# Antibody recognition of an HTH cro/C1-type domain-containing protein

The target, an HTH cro/C1-type domain-containing protein: MQIRPIHTDQDYRAALKQVSVLFDNEPEPGTPEGDYFDVMITLIEAYEARQFPVDLPNPIEAIKFRMEQSGLSAADLAPAIGRTNRVYEVLNGKRALTLPMIWKLHQLFGIPAQSLIKPGKSV

The starting antibody Fv: VH: EVQLLESGGGLVQPGGSLRLSCAASGFISDQDMLSWVRQAPGKGLEWVSSILVGSGRTYYADSVKGRFTISRDNSKNTLYLQMNSLRAEDTAVYYCARLNFDDESDDKDPHVWGQGTTVTVSS VL: QAVLTQPASLSASPGASASLTCTLRSGLSISILEVYWYQQKPGSPPQYLLRYLTDSDKQQGSGVPSRFSGSKDASANAGILLISGLQSEDEADYYCMIIYNAEEVFGGGTKLTVL

Predicted complex (target, then binder):
Amino acid sequence: MQIRPIHTDQDYRAALKQVSVLFDNEPEPGTPEGDYFDVMITLIEAYEARQFPVDLPNPIEAIKFRMEQSGLSAADLAPAIGRTNRVYEVLNGKRALTLPMIWKLHQLFGIPAQSLIKPGKSV
Amino acid sequence: EVQLLESGGGLVQPGGSLRLSCAASGFISDQDMLSWVRQAPGKGLEWVSSILVGSGRTYYADSVKGRFTISRDNSKNTLYLQMNSLRAEDTAVYYCARLNFDDESDDKDPHVWGQGTTVTVSS
Amino acid sequence: QAVLTQPASLSASPGASASLTCTLRSGLSISILEVYWYQQKPGSPPQYLLRYLTDSDKQQGSGVPSRFSGSKDASANAGILLISGLQSEDEADYYCMIIYNAEEVFGGGTKLTVL
Repeated sequence: MQIRPIHTDQDYRAALKQVSVLFDNEPEPGTPEGDYFDVMITLIEAYEARQFPVDLPNPIEAIKFRMEQSGLSAADLAPAIGRTNRVYEVLNGKRALTLPMIWKLHQLFGIPAQSLIKPGKSV
Repeated sequence: EVQLLESGGGLVQPGGSLRLSCAASGFISDQDMLSWVRQAPGKGLEWVSSILVGSGRTYYADSVKGRFTISRDNSKNTLYLQMNSLRAEDTAVYYCARLNFDDESDDKDPHVWGQGTTVTVSS
Repeated sequence: QAVLTQPASLSASPGASASLTCTLRSGLSISILEVYWYQQKPGSPPQYLLRYLTDSDKQQGSGVPSRFSGSKDASANAGILLISGLQSEDEADYYCMIIYNAEEVFGGGTKLTVL
């Protein structure tokens, strides 16, 4: 069994074909075939993540969701973001989230940092 | 410069009540969190309660929930801790503290402490 | 619920270095939390020393000597206060703190003795 990098769509389609034979009878973990299957799946998933990125929630929507879930007002976010008018500017997309704001939102209000670090909007 | 001065400590019987005050001088912003932290004789620091200056949202340690109430009078720049149903384990020095979250501030002392006021709960 | 654990005591010689640990015992990673450090001498309130998030996001308190520094040990899930060039006035209790869900969580404190 040969492991090759996946750089092109042609490589990807070949990798899918090779592993498709194993889906009907998935190899046991820890065997040579199981190790091959696991490595190939990892390479396929890495290529898919590069070529077909999944859109994550907008960081602003993540903040709004936490506010609704925890009953937080815009004024509650002031320690993380600034005066209440700045909070509204962030929530309305008129002011960007900064890294310091993201850390404080996580520490003070438990918003997952991963939900806030991704780009703030779809381009 | 922010300075904090606690008052209102004293000797009280179990089941009694006491109100602590913390007079603040200097600027307190909407990004500040004001807190009470206590230290029993020969023991470590224990967080008691906090209030967010901007929103007035309050938080309490489980050990004091339902017995203690934190509040603030903006017009007098004063923080209060109303302590009811006092127990022997509430005996401590009570510190008032301010934590500033503004990264753009020139303030090199984001966490300022008062001198403390002693509460003794004894039969 | 977050718990910070510190050794109860530590001794070191004048001129040596002391490494005070603050271990987070929860499902949280210390790497993403700002760690605050305080010094307390007998009969006095705690005094802010420094805060440390990363080497590029840290802050030293006013008048705190540069021989005090913060760091983290990710493998131990711990914050670290390093005091180099120990002096007799460094003998004190040292506390770490984090904020999580708006609650202040203090470690139990370390009594540093300089012998």

The site was largely helical. The heavy chain met target residues from Gly71 to Arg86, plus Lys104 and Leu108, while the light chain lay along the helix from Trp103 to Leu108. Numbering is sequential along each chain. All structures and binding outcomes here were computed, and none came from an assay. Each trial modified the best design so far, called the parent.

## 1. Heavy-chain S55I+E104R

Ser55 touched target Ala75 and hydrogen-bonded to Asp76, while Glu104 formed a salt bridge with target Arg86. Carrying both mutations, the binder was predicted to bind less well than the parent. No reliable pose emerged, but a lost hydroxyl and repulsion between arginines were plausible causes.

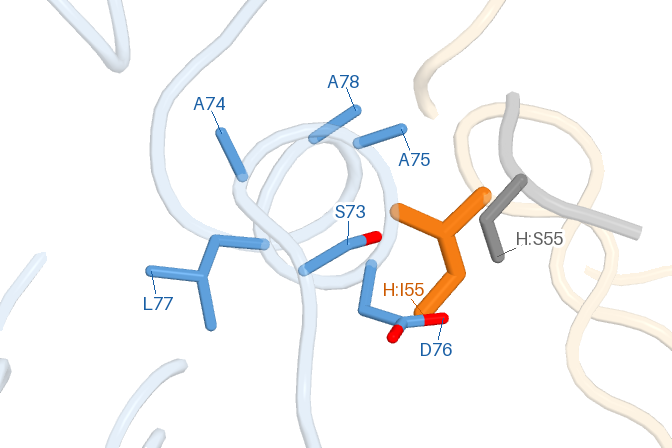
Heavy-chain S55I is overlaid on the parent's pose near target Ala75 and Asp76, with the old side chain gray, the new one orange and target residues blue. These views use one predicted model apiece and draw its polar contacts as dashes; only those that persist from model to model count as bonds in the text.

## 2. Heavy-chain R57K + light-chain A102V

Arg57 formed a salt bridge with target Asp76, touched Leu72 and hydrogen-bonded to the Gly71 backbone. Ala102 bonded backbone to backbone with target Leu108. The mutations decreased predicted affinity and left the pose uncertain. Lysine kept the charge but perhaps lacked arginine's reach, although valine may also have contributed.

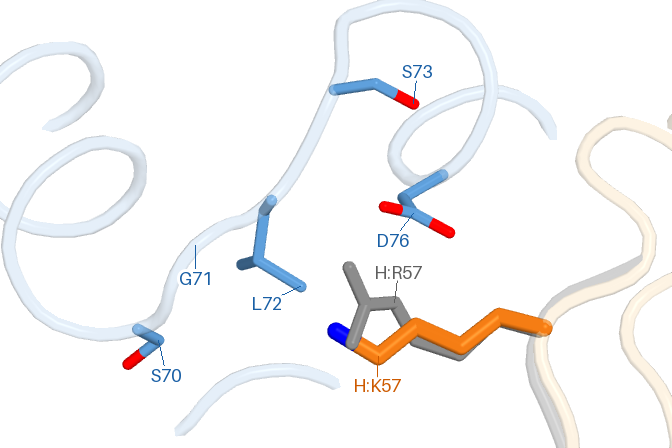
Heavy-chain R57K is overlaid on the parent's pose beside target Gly71, Leu72 and Asp76.

## 3. Light-chain L33Y+L53M

Leu33 rested against target Gln107, and Leu53 against target Trp103. With both replaced, modelled recognition improved greatly, and the variant became the parent.

Tyr33 kept the Gln107 contact and also reached target His106, forming a hydrogen bond, while Met53 stayed on Trp103. Light-chain Glu34 and Ile99 gained packing, though Ile99 and heavy-chain Phe101 lost backbone hydrogen bonds. Tyrosine's ring and hydroxyl probably suited its polar neighbours, but neither mutation was tested alone.

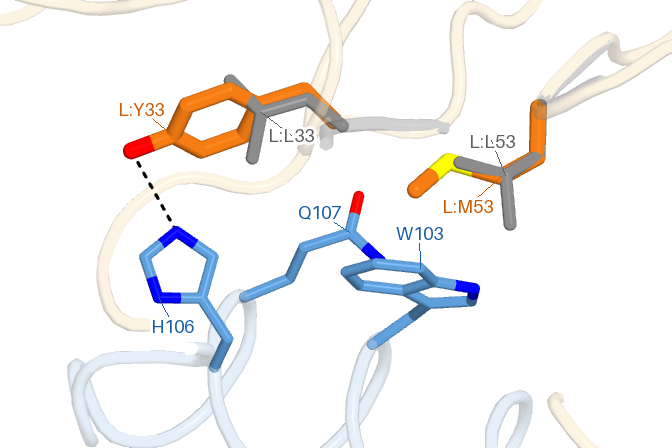
Light-chain L33Y+L53M is shown with target Trp103, His106 and Gln107, the earlier binder overlaid on the variant's pose.

## 4. Light-chain E34K

Glu34 lay against target Gln107 and made a backbone hydrogen bond to it. Given lysine, predicted binding dropped sharply. The complex could not be modelled reliably, but the reversed charge may have repelled nearby target Lys104.

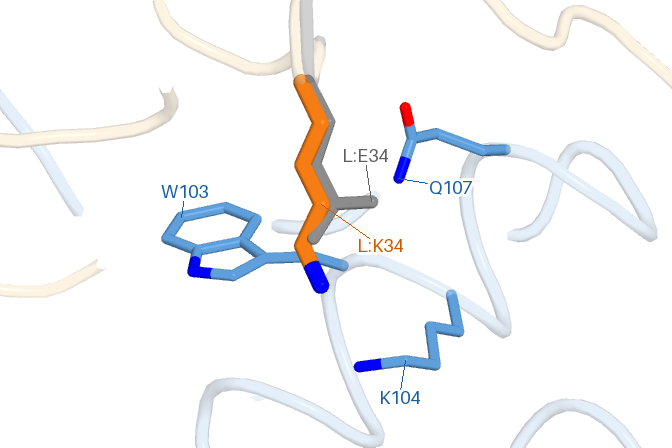
Light-chain E34K is overlaid on the parent's pose near target Trp103, Lys104 and Gln107.

## 5. Heavy-chain F101L

Phe101 sat among target Pro79, Lys104 and Leu108. Following the mutation, the complex showed severely impaired computed binding and no dependable pose. Leucine, though also hydrophobic, probably could not span this surface as the broad ring had.

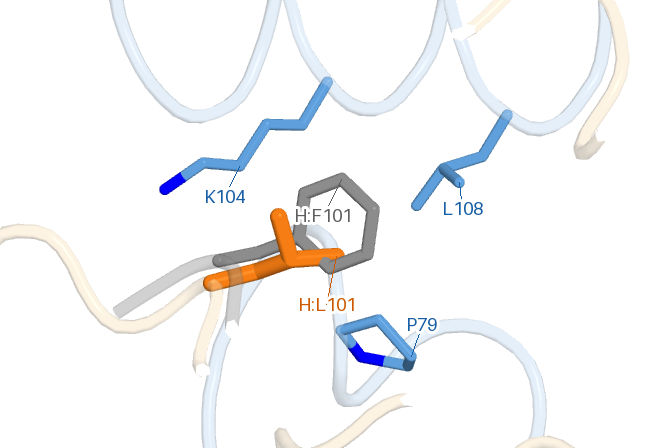
Heavy-chain F101L is shown among target Pro79, Lys104 and Leu108.

## 6. Heavy-chain S55R+D103P

Ser55 hydrogen-bonded to target Asp76, and Asp103 formed a salt bridge with target Lys104. Carrying this pair, the binder was predicted to be much weaker than the parent.

The pose shifted. Arg55 touched only target Ala75, while Pro103 met target Ala80, Ile81, Pro100, Met101 and Lys104. This wider packing, even with a new salt bridge from heavy-chain Asp102 to target Arg86, apparently did not repay the lost polar bonds.

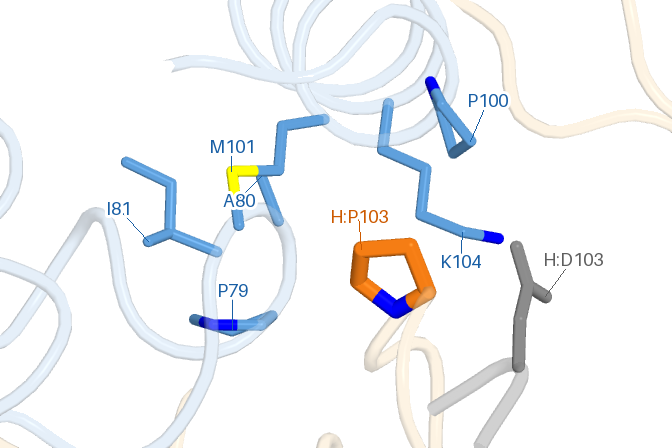
Heavy-chain D103P is shown with target Ala80, Ile81, Pro100, Met101 and Lys104.

## 7. Heavy-chain R57Y

Arg57 engaged target Gly71, Leu72 and Asp76. This single mutation greatly decreased predicted affinity. No trustworthy pose was obtained, but neutral tyrosine could not form the salt bridge to Asp76, a likely reason for the loss.

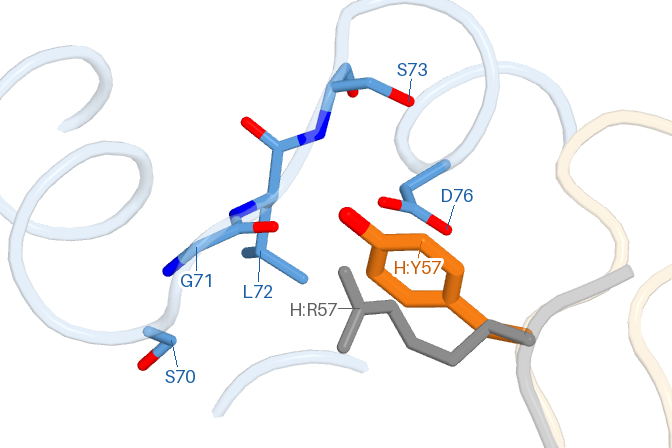
Heavy-chain R57Y is overlaid on the parent's pose near target Gly71, Leu72 and Asp76.

## 8. Heavy-chain Q31S+L52H

Gln31 hydrogen-bonded to the backbone of target Ala78 and touched Pro79 and Gly82, while Leu52 met target Phe109. Once both were mutated, modelled recognition deteriorated markedly, leaving the new contacts unresolved. Serine may have been too short, or histidine too polar for its neighbour.

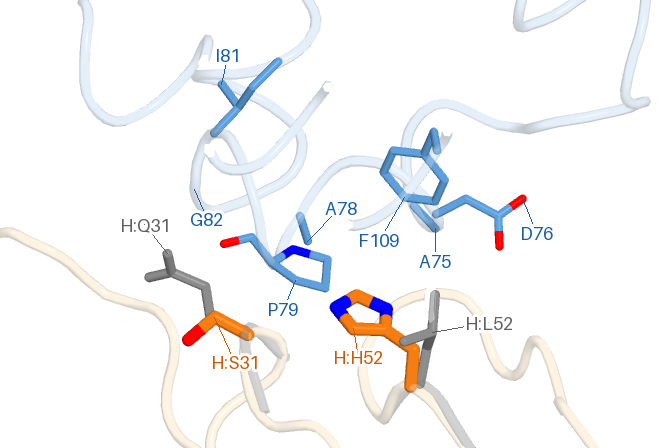
Heavy-chain Q31S+L52H is overlaid on the parent's pose with target Ala78, Pro79, Gly82 and Phe109.

## 9. Heavy-chain F27Q+R57I

Phe27 had no consistent target contact, whereas Arg57 held target Gly71, Leu72 and Asp76. Given these mutations, predicted binding fell steeply, with no settled pose. Isoleucine's inability to make arginine's polar bonds was a likely cause, though an effect of Gln27 on loop shape remained possible.

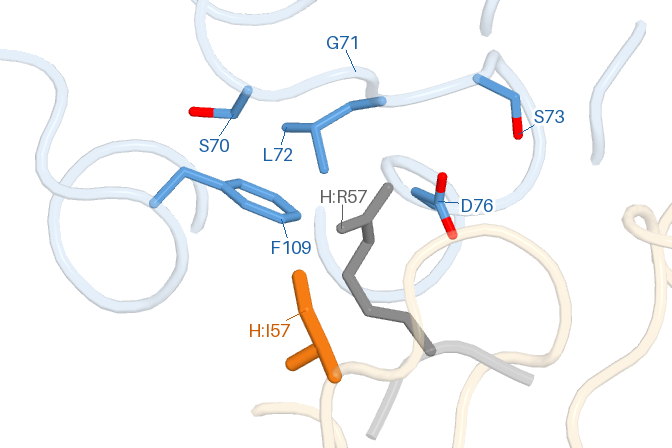
Heavy-chain R57I is shown near target Gly71, Leu72, Asp76 and Phe109.

## 10. Light-chain A102Y

Ala102 touched target Leu108, and its backbone bonded to those of Gln107 and Leu108. Following the mutation, the complex showed greatly impaired predicted binding and an uncertain geometry. The close approach of the backbones probably left little room for a ring.

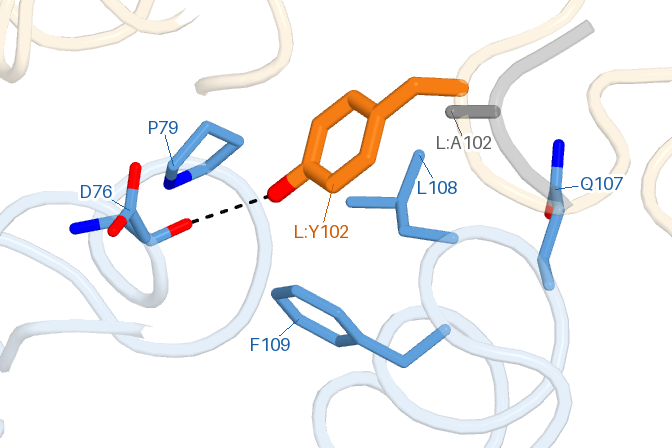
Light-chain A102Y is shown with target Gln107, Leu108 and Phe109.

## 11. Heavy-chain G54S + light-chain I32L

Gly54 only grazed target Ala75, and Ile32 contacted target Trp103 and His106. Carrying both mutations, the binder was predicted to bind far better and became the parent.

Ser54 hydrogen-bonded to the Ala75 backbone, while Leu32 retained only His106. Heavy-chain Gln31 moved its hydrogen bond from the backbone of target Ala78 to that of Pro79, which heavy-chain Leu52 now touched. A small hydroxyl within reach of the target backbone plausibly helped, although its effect could not be separated from leucine's.

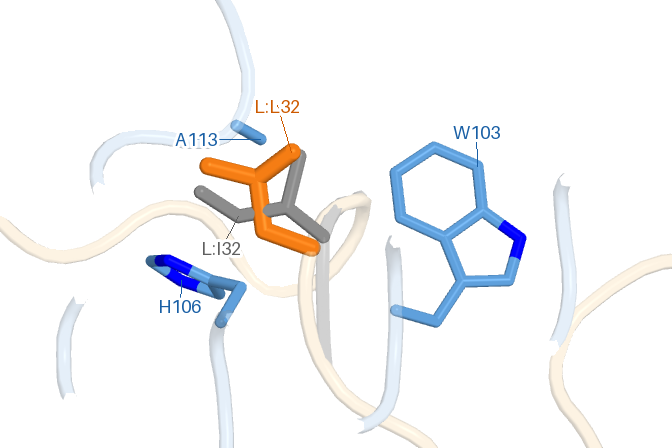
Light-chain I32L is shown beside target Trp103, His106 and Ala113.

## 12. Light-chain D57F

Light-chain Asp57 scarcely reached target Pro100 and Trp103. The mutation increased predicted affinity and was carried forward.

Phe57 packed against both residues, whose rings probably favored a nonpolar face over a carboxylate. Heavy-chain Phe101 regained its backbone hydrogen bond to target Lys104, while light-chain Glu34 lost a salt bridge to that lysine and its packing against target Gln107.

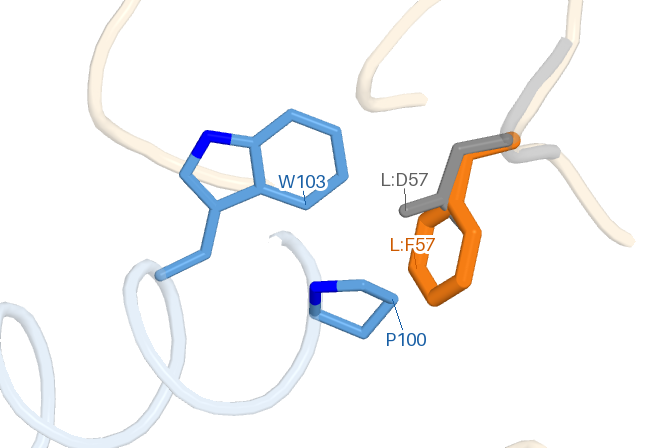
Light-chain D57F is shown with target Pro100 and Trp103.

## 13. Heavy-chain S55K + light-chain F57I

Ser55 hydrogen-bonded to target Asp76, and Phe57 covered target Pro100 and Trp103. With both replaced, modelled recognition deteriorated severely.

Lys55 touched target Ala75 and Asp76 but formed neither a hydrogen bond nor a salt bridge. Ile57 merely brushed its patch, and light-chain Leu32 and Thr54 lost contact with target His106 and Trp103, respectively. Opposite charge and hydrophobicity apparently did not ensure a fit.

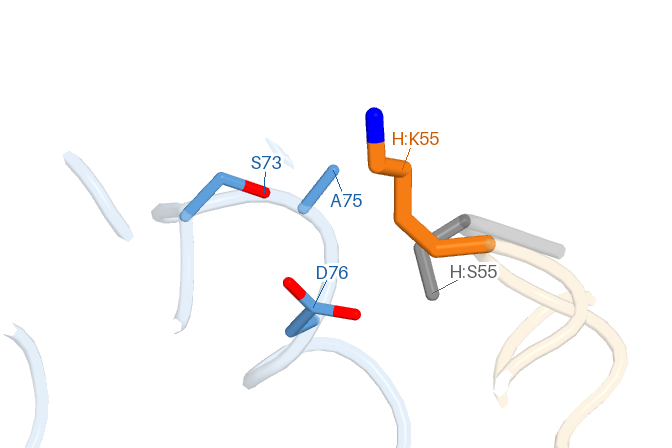
Heavy-chain S55K is shown near target Ser73, Ala75 and Asp76.

## 14. Light-chain L32G+F57D

Leu32 leaned on target His106, and Phe57 on target Pro100 and Trp103. Given these mutations, predicted binding dropped. Both replacements made only glancing contacts, and hydrogen bonds from light-chain Tyr33 and heavy-chain Phe101 disappeared. Removing nonpolar bulk probably loosened the hold on this helix.

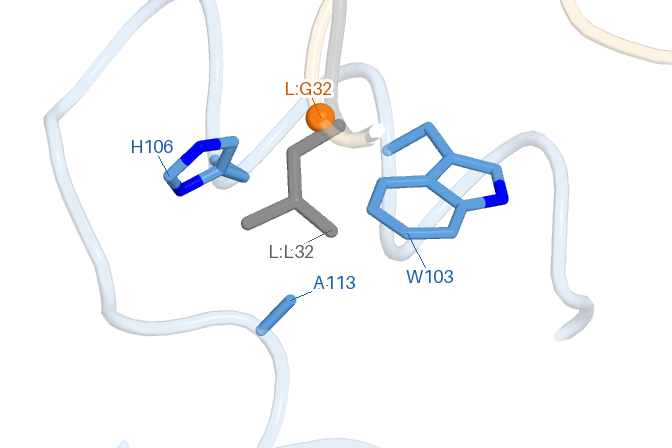
Light-chain L32G is shown beside target Trp103, His106 and Ala113.

## 15. Heavy-chain R57H+D103E

Arg57 and Asp103 formed salt bridges with target Asp76 and Lys104, respectively. Following the mutations, the complex showed impaired computed binding.

His57 hydrogen-bonded to Asp76 but no longer reached target Gly71 or Leu72, and Glu103 hardly met Lys104. Both salt bridges were gone, even though glutamate preserved the charge, suggesting that side-chain length mattered too.

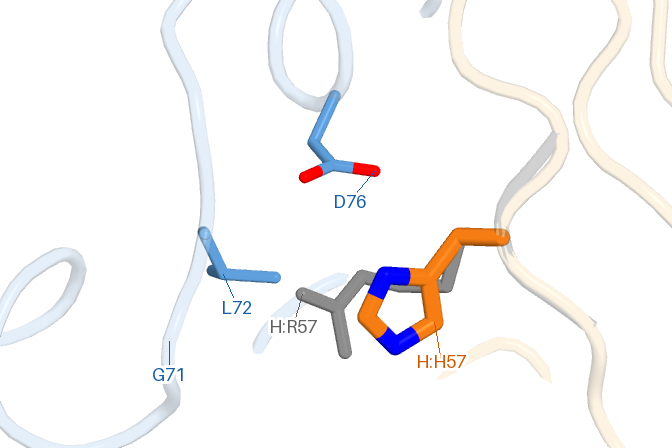
Heavy-chain R57H is shown with target Gly71, Leu72 and Asp76, the earlier binder overlaid on the variant's pose.

## 16. Light-chain M53Y

Met53 lay against target Trp103. The mutation decreased predicted affinity. Tyr53 still contacted the tryptophan, but light-chain Thr54 no longer did, and light-chain Tyr33 lost its hydrogen bond to target His106. The rigid ring may have displaced neighbours that flexible methionine had accommodated.

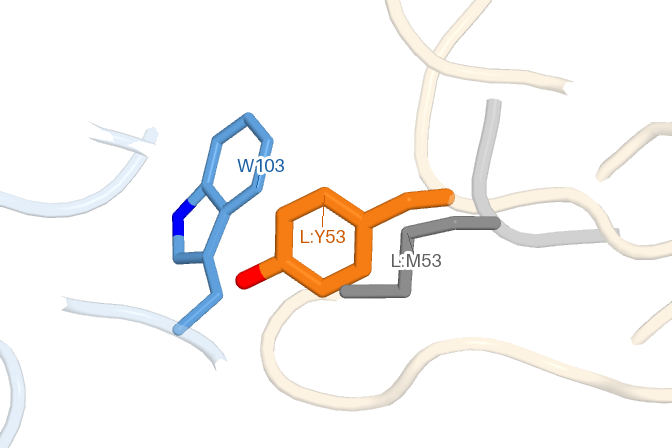
Light-chain M53Y is shown against target Trp103.

## What the predictions favored

The best design came from trial 12 and was predicted to bind far better than the start. It carried heavy-chain G54S and light-chain I32L+L33Y+L53M+D57F.

Its sequence: VH: EVQLLESGGGLVQPGGSLRLSCAASGFISDQDMLSWVRQAPGKGLEWVSSILVSSGRTYYADSVKGRFTISRDNSKNTLYLQMNSLRAEDTAVYYCARLNFDDESDDKDPHVWGQGTTVTVSS VL: QAVLTQPASLSASPGASASLTCTLRSGLSISLYEVYWYQQKPGSPPQYLLRYMTDSFKQQGSGVPSRFSGSKDASANAGILLISGLQSEDEADYYCMIIYNAEEVFGGGTKLTVL

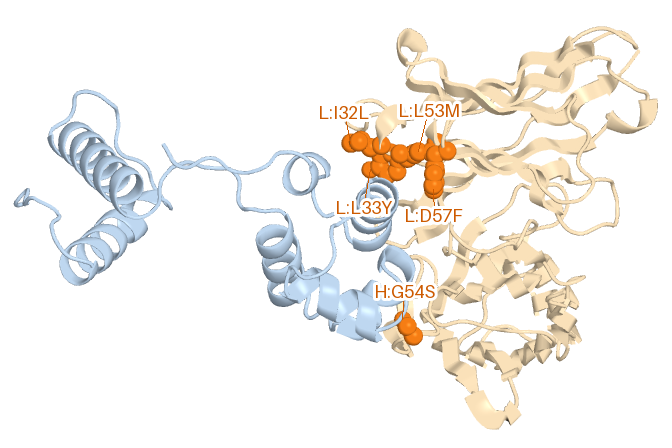
The final complex is shown with the target pale blue, the binder pale orange and side chains differing from the start as orange spheres.

On the heavy chain, single mutations supported arginine at 57, paired with target Asp76, and phenylalanine at 101, spanning target Pro79, Lys104 and Leu108. Paired mutations suggested, less firmly, serines at 54 and 55 for short hydrogen bonds, Gln31 and Leu52 around target Pro79, and acidic Asp103 and Glu104 opposite target Lys104 and Arg86.

On the light chain, the predictions favored flexible Met53 and aromatic Phe57 against target Trp103, acidic Glu34 near target Lys104, and small Ala102 where the backbones met. Nonpolar Leu32 and hydrogen-bonding Tyr33, both beside target His106, were supported only in combinations.

The predictions argued against reversing those acidic charges, adding bulk at heavy-chain 55 or light-chain 102, and trading either contacting phenylalanine for a smaller side chain. Even substitutions that preserved charge or hydrophobicity could lower predicted binding, so reach and shape appeared to matter alongside chemical class.